Researcher: The target is a DUF5071 domain-containing protein from Gammaproteobacteria: MEEAQTAAPQKAGICWIQEAQWPRLLDIAEDHDLLESTWEEWRAKTEEMIEVFATRQIFIDRVEVDVEELLAWCNEKGKPVNASSRAEYVTAKMMAQKALPSAD

The starting nanobody, numbered sequentially along its chain: EVQLVESGGGLVQPGGSLRLSCAASGSISRINAMAWYRQAPGKGRELVAGIDSDGDTDYADSVKGRFTISRDNAKNTLYLQMNSLRPEDTAVYYCAFLFRLSSTHVNLLYWGQGTLVTVSS

The predicted pose of the binder on its target:
């Protein structure tokens, strides 16, 4: 009986905020001083990081996060909105998916 | 490199109990979230139970009160204690481990290969 073999990552994901929501995110985030002041600066840095991971055969999905849903989730959990809670919210979304993310 | 080892599946009579385990080994030193999923014949894969880095648990309504998820952080091992098993619990059970990279906050998701649980008299 063979043991379970080494598993490659099945999926990778990162928090993705739409441009229209960036001002609202800055308004509610306790870590707003650490966030890029413009969405375009954040997007450019994030996409560069995604490309670096792609050269290592790790393909990161942009997991869309609605800022109002994020805020509600953080309030329910008793957590501030910050880098840690945003990443944790993405974790919950990825784990709740019944089928792995579609490329659509 | 990560290696996942699942165990504990098998055949059990209704009302019986099983304990599933899933260990991650290799270079992984920290796991941010873990879960058990199951896929019954002819149905989609569903979340059974999850546990996050704060120790908060979540359960599907169909298993609340009967199943208990737990983890041993020192061993990077996930457990699912299944009591009062019913025929509708018959499924392939999958463990899932999610790692969040601290510098980039990228989430990496790993699935086990699955273990069959059959509840039948």
């Amino acid at each position: 009986m063979e043991e379970a073999q080494t598993a490659a990552p099945q999926k990778a994901g990162i928090c993705w905020i739409q441009e229209a929501q960036w001002p609202r995110l800055l308004d509610i985030a306790e870590d707003h001083d650490l966030l890029e002041s413009t969405w375009e600066e954040w997007r450019a840095k994030t996409e560069e990081m995604i490309e670096v991971f792609a050269t290592r055969q790790i393909f990161i999905d942009r997991v869309e996060v609605d800022v109002e849903e994020l805020l509600a989730w953080c309030n329910e959990k008793g957590k501030p909105v910050n880098a840690s809670s945003r990443a944790e919210y993405v974790t919950a979304k990825m784990m709740a998916q019944k089928a792995l993310p579609s490329a659509d | 490199e990560v290696q996942l080892v699942e165990s504990g599946g098998g055949l059990v009579q209704p009302g019986g109990s099983l304990r599933l385990s899933c260990a991650a080994s290799g270079s992984i030193s920290r796991i941010n979230a873990m879960a058990w999923y199951r896929q019954a014949p002819g149905k989609g894969r569903e979340l059974v139970a999850g546990i996050d880095s704060d120790g908060d648990t979540d359960y599907a309504d169909s298993v609340k009160g009967r199943f208990t998820i737990s983890r041993d952080n020192a061993k990077n091992t996930l457990y699912l204690q299944m009591n009062s098993l019913r025929p509708e619990d018959t499924a392939v059970y999958y463990c899932a481990f999610l790692f969040r990279l601290s510098s980039t906050h990228v989430n990496l998701l790993y699935w086990g290969q699955g273990t069959l649980v059959t509840v039948s008299s």

Modeller: All structures and binding outcomes here are computed, not measured.

Researcher: Does binding get worse or better with D52G, in CDR2?

Modeller: Worse, the predictions say. The binder's Asp52 has no steady target contact, yet with glycine no reliable pose emerges. The contacts don't explain this, though glycine may loosen the loop.

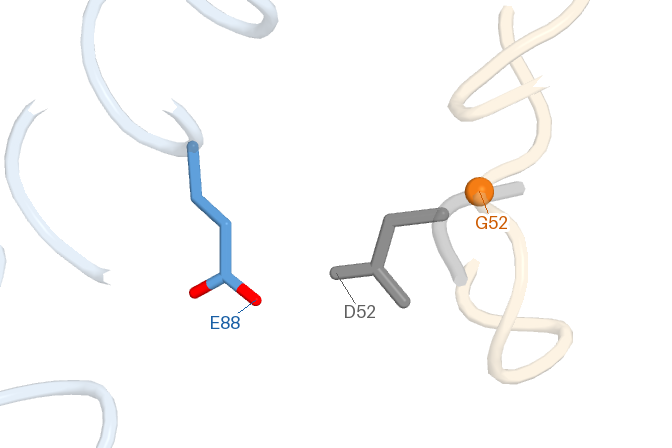
D52G near target Glu88, with the old side chain gray, the new orange and target residues blue. Here and below, any dashes link polar atoms that lie close in one sampled model; the text goes by what most predictions agree on, which may be fewer bonds.

Researcher: Does N107Q, in CDR3, impair binding?

Modeller: Yes, predicted binding is impaired. Like Asn107, glutamine hydrogen-bonds to target Gly13 and Thr91 and touches Met94. It also reaches Ala87 and Val90, while the binder's Arg100 loses Ala87. A longer polar side chain may suit this largely nonpolar patch poorly.

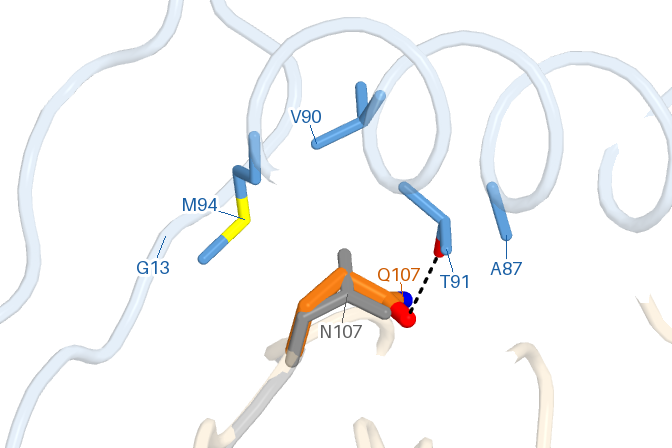
N107Q with target Gly13, Ala87, Val90, Thr91 and Met94.

Researcher: Is Y110L, also in CDR3, an improvement or a regression over the running best?

Modeller: A large predicted regression. Tyr110 lies against target Ala7, Ala8 and Pro9, and the leucine mutant has no dependable pose. That stretch may need a broad ring to rest on.

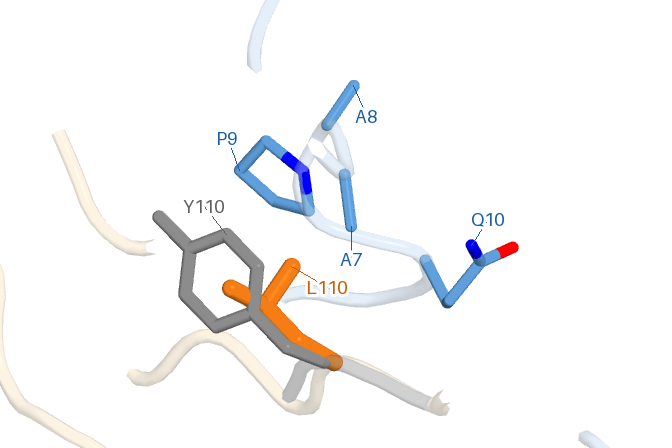
Y110L laid onto the earlier pose, with target Ala7 to Gln10.

Researcher: Does L109E, next door, improve recognition of the target?

Modeller: Yes, predicted recognition improves, making this the running best. Glutamate keeps leucine's backbone hydrogen bonds to target Gln10 and Lys11 and its packing on Lys11. The binder's Asp54 gains a salt bridge to target Lys77, while its His105 loses Ala83. An acid plausibly suits the nearby lysine, though no salt bridge appears there.

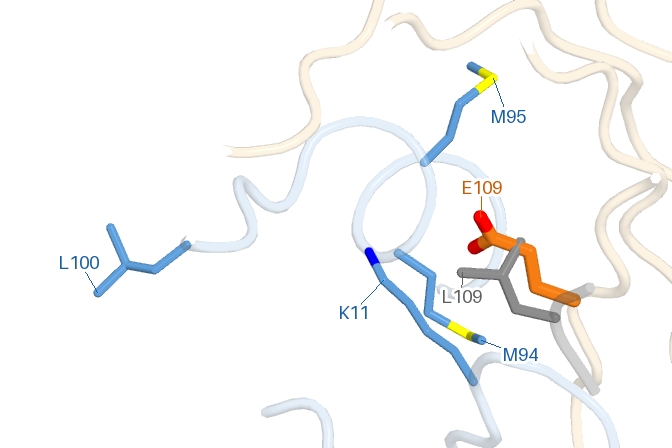
L109E with target Lys11, Met94, Met95 and Leu100.

Researcher: Could L98G/V106S, both in CDR3, give a tighter hold?

Modeller: No, a far looser predicted hold, with no trustworthy pose. Leu98 covers target Thr91 and Met95, and Val106 sits against Met49, Phe53 and Ile60. Both swaps remove hydrophobic bulk, so either could be responsible.

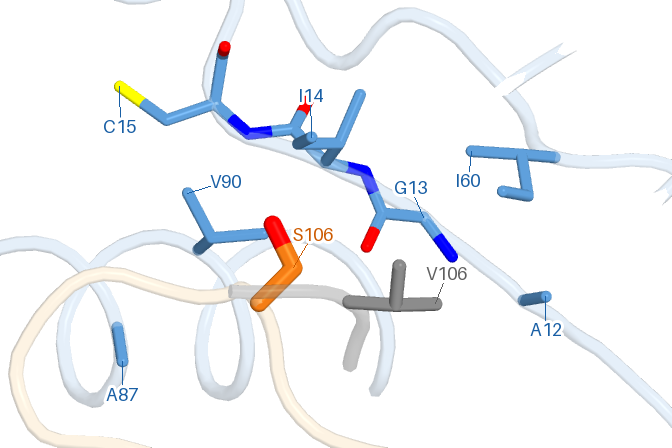
V106S laid onto the earlier pose, with target residues including Ile14, Ile60 and Val90.

Researcher: Does T104I/L108Y, in the same loop, make binding worse or better?

Modeller: Far worse, most likely. Thr104 touches target Phe53, and Leu108 touches Pro9 and Ala12. The mutant cannot be placed with confidence. Crowding or a poorly accommodated hydroxyl is possible, but the swaps can't be separated.

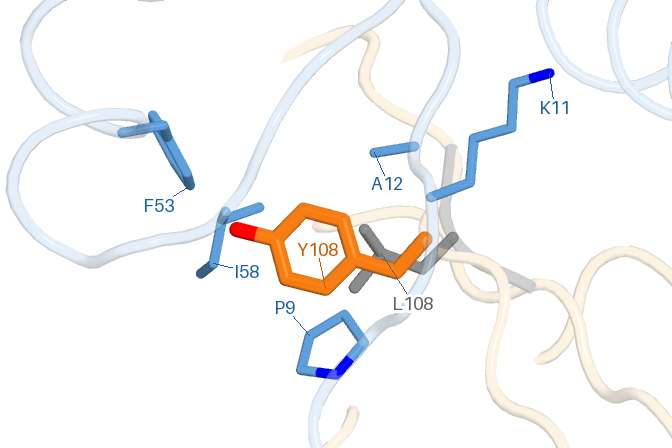
L108Y with target Pro9, Lys11, Ala12, Phe53 and Ile58.

Researcher: Does N107V impair binding?

Modeller: No, it improves predicted binding and is carried forward. Valine gives up asparagine's side-chain hydrogen bond to target Gly13 but keeps the backbone one, and adds Ala87 and Thr91 to its packing on Val90 and Met94. The binder's Leu98 and His105 regain Met94 and Ala83, while its Ala35 loses Met95. A compact hydrophobe seems to fit this helix face better than either amide.

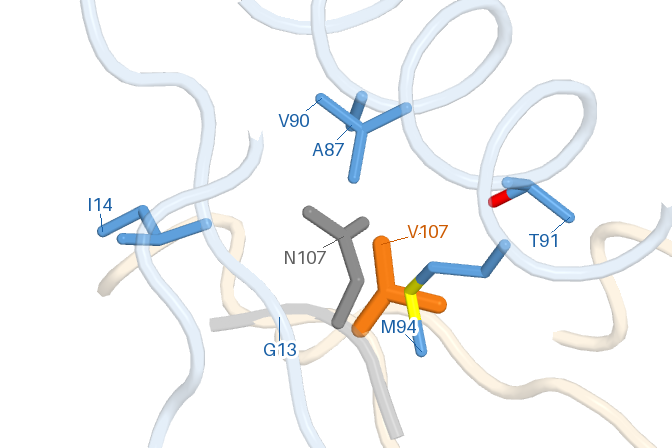
N107V with target Gly13, Ala87, Val90, Thr91 and Met94.

Researcher: Is N32H, in CDR1, an improvement or a regression?

Modeller: A predicted regression. Asn32 hydrogen-bonds to target Thr91, whereas histidine only rests against Thr91 and Glu88. The binder's Gln3 picks up target Gln5, but its Leu98 loses Met94. The missing hydrogen bond may be the cost.

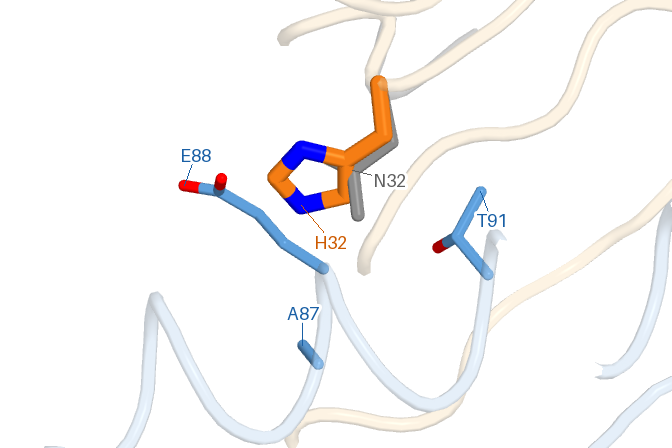
N32H with target Ala87, Glu88 and Thr91.

Researcher: Does the neighbouring swap A33Q improve recognition?

Modeller: No, predicted recognition worsens sharply. Ala33 touches target Met95, and glutamine adds Thr91. However, the binder's Asn32 loses Thr91 and its Asp54 loses Lys77, suggesting that the extra bulk displaces nearby contacts.

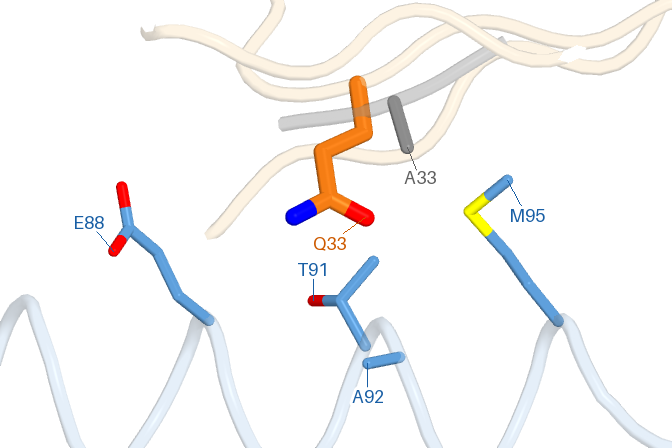
A33Q with target Glu88, Thr91, Ala92 and Met95.

Researcher: Could H105G, in CDR3, tighten the hold?

Modeller: No, the modelled hold stays similar, so histidine stays. His105 leans on target Ala83, while glycine merely grazes Gly13 and Ile14, and the binder's Thr104 loses Phe53. Those contacts appear dispensable.

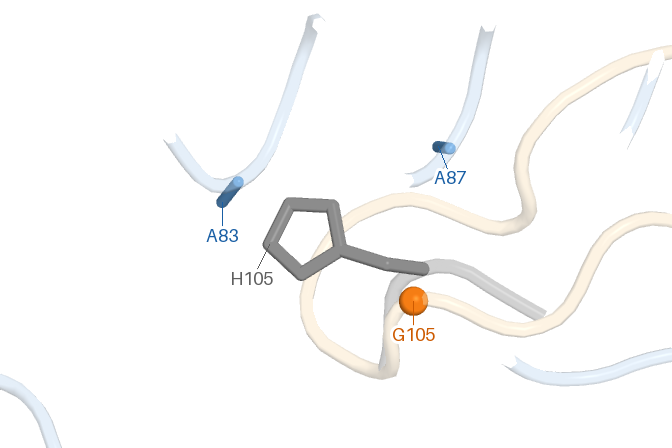
H105G with target Ala83 and Ala87.

Researcher: Does binding get worse or better with V107I?

Modeller: Most likely neither, and valine stays. Isoleucine keeps the backbone bond to target Gly13 and the packing on Ala87, Val90 and Met94. It loses Thr91, and the binder's Leu98 loses Met94. The extra carbon seems tolerated without helping.

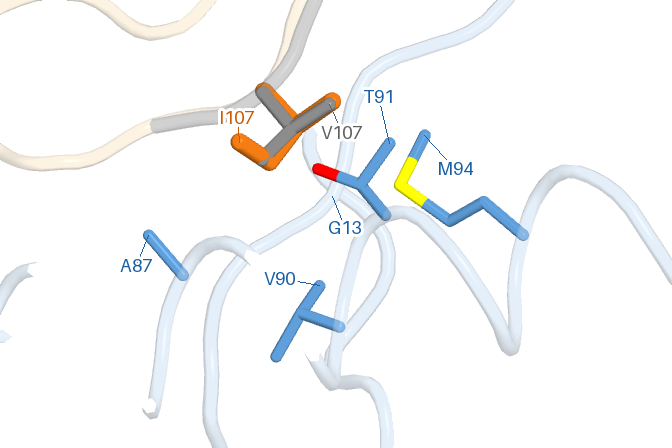
V107I with target Gly13, Ala87, Val90, Thr91 and Met94.

Researcher: Does A33W impair binding?

Modeller: Yes, predicted binding is severely impaired. Tryptophan keeps alanine's contact with target Met95 and adds Thr91. The binder's Arg45, Ser53 and Trp111 gain contacts, but its Asp54 loses the Lys77 bridge and Trp111 loses a hydrogen bond to Gln10. As with glutamine, bulk here appears to shift the interface.

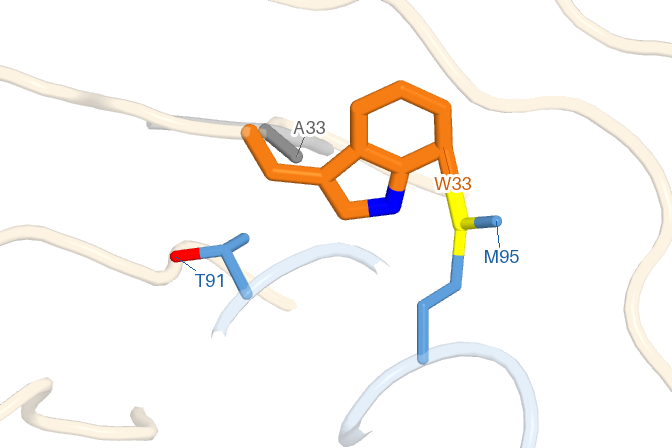
A33W with target Thr91 and Met95.

Researcher: Is L98F/L108F an improvement or a regression?

Modeller: A predicted improvement, and the new running best. Phe98 keeps leucine's contacts with target Thr91, Met94 and Met95 and adds Lys98. Position 108 trades target Pro9 for Gln10, Ala12 and Ile58. The binder's Glu109 gains a salt bridge to Lys98, and its Tyr37 reaches Lys98 and Ala99, though its Ala33, Leu101 and Val107 shed some packing. The rings may cover these surfaces more fully, but neither earns the credit alone.

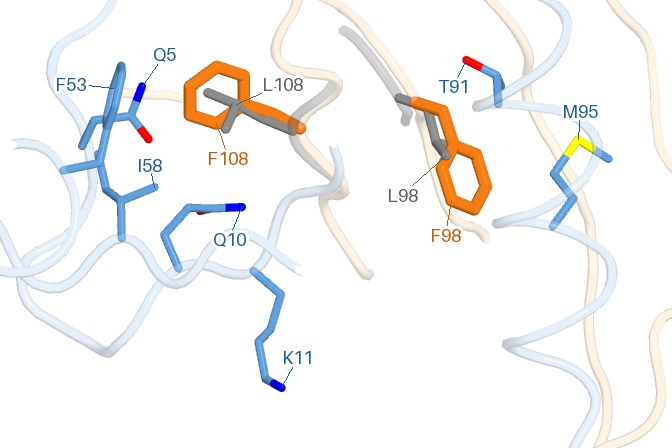
L98F/L108F with target residues including Gln10, Ile58, Thr91 and Met95.

Researcher: Does F98Y/H105F improve recognition?

Modeller: No, predicted recognition worsens. Tyr98 keeps target Thr91, Met94 and Met95 but loses Lys98. Phe105 touches Ala83 just as histidine does, and the binder's Val107 gains Val90 and Thr91. A hydroxyl may be unwelcome beside the methionines, but either swap could be responsible.

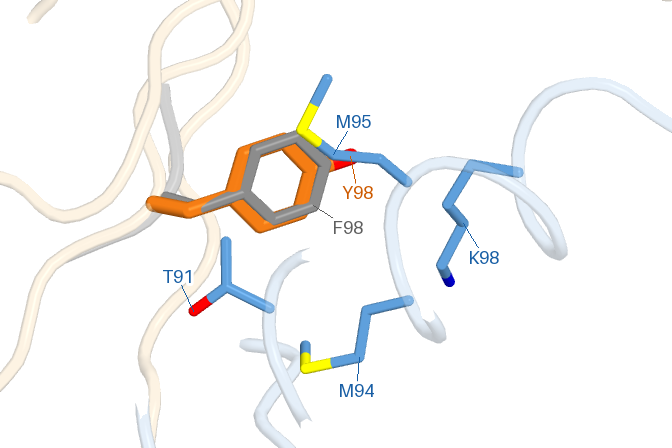
F98Y with target Thr91, Met94, Met95 and Lys98.

Researcher: Could R30I/F99I, in CDR1 and CDR3, give a tighter hold?

Modeller: Yes, a tighter predicted hold, so both are kept. Neither position steadily touches the target before or after. The binder's Asn32 gains a hydrogen bond to the target's Ala87 backbone and its Thr104 reaches Met49, while its Tyr37 loses Ala99 and Val107 loses Ala87. The effect looks indirect, perhaps through loop shape.

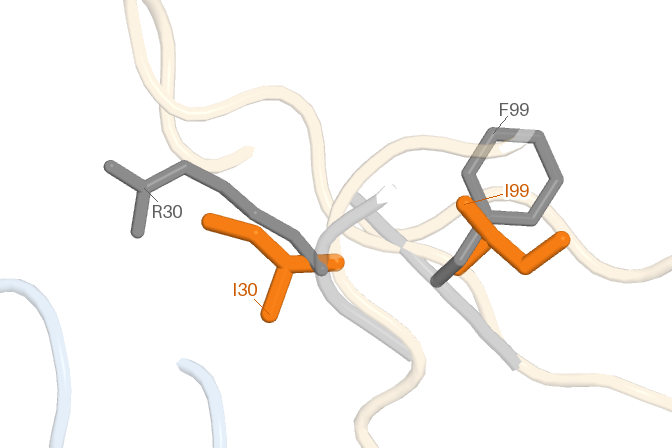
R30I/F99I, with no target residue close enough to draw.

Researcher: Does D54T, in CDR2, make binding worse or better?

Modeller: Most likely neither, so aspartate stays. Asp54 forms salt bridges with target Lys77 and Lys79 but sits near the like-charged Glu88. Threonine only brushes Lys79. Lost attraction and relieved repulsion may roughly cancel.

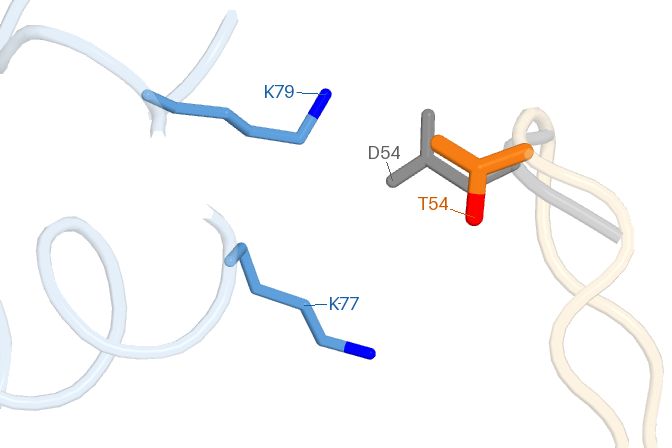
D54T with target Lys77 and Lys79.

Researcher: Which design is best overall?

Modeller: The one carrying R30I/L98F/F99I/N107V/L108F/L109E, predicted to bind far better than the start, with a confidently modelled interface: EVQLVESGGGLVQPGGSLRLSCAASGSISIINAMAWYRQAPGKGRELVAGIDSDGDTDYADSVKGRFTISRDNAKNTLYLQMNSLRPEDTAVYYCAFFIRLSSTHVVFEYWGQGTLVTVSS

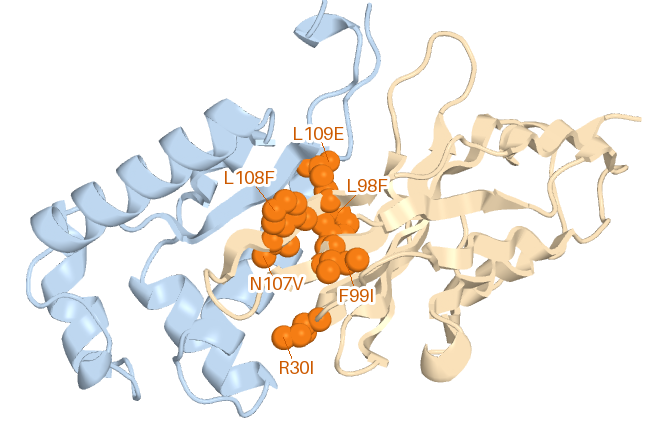
The final complex, target pale blue and binder pale orange, with changed side chains as orange spheres.

Researcher: What does this target want from a binder?

Modeller: The predictions favor a largely hydrophobic CDR3 whose backbone, at 107 and 109, hydrogen-bonds to target Gln10, Lys11 and Gly13. Binder position 107 suits valine or isoleucine against target Met94, and 110 suits tyrosine. Phenylalanines at 98 and 108 do well as a pair, covering the target's Met94/Met95 and Phe53/Ile58 patches, while Val106 meets Met49 and Ile60.

Around that core, they favor binder Asn32 bonding to target Thr91, a small residue at 33, and Glu109 near the target's Lys11 and Lys98. The binder's Asp52, Asp54 and Asp56 all pair with target Lys77, although Asp54, like His105, appears replaceable.

They disfavor bulk at 33, histidine at 32, glycine at 52, amides at 107, leucine at 110, and stripping hydrophobic bulk from 98 and 106 together.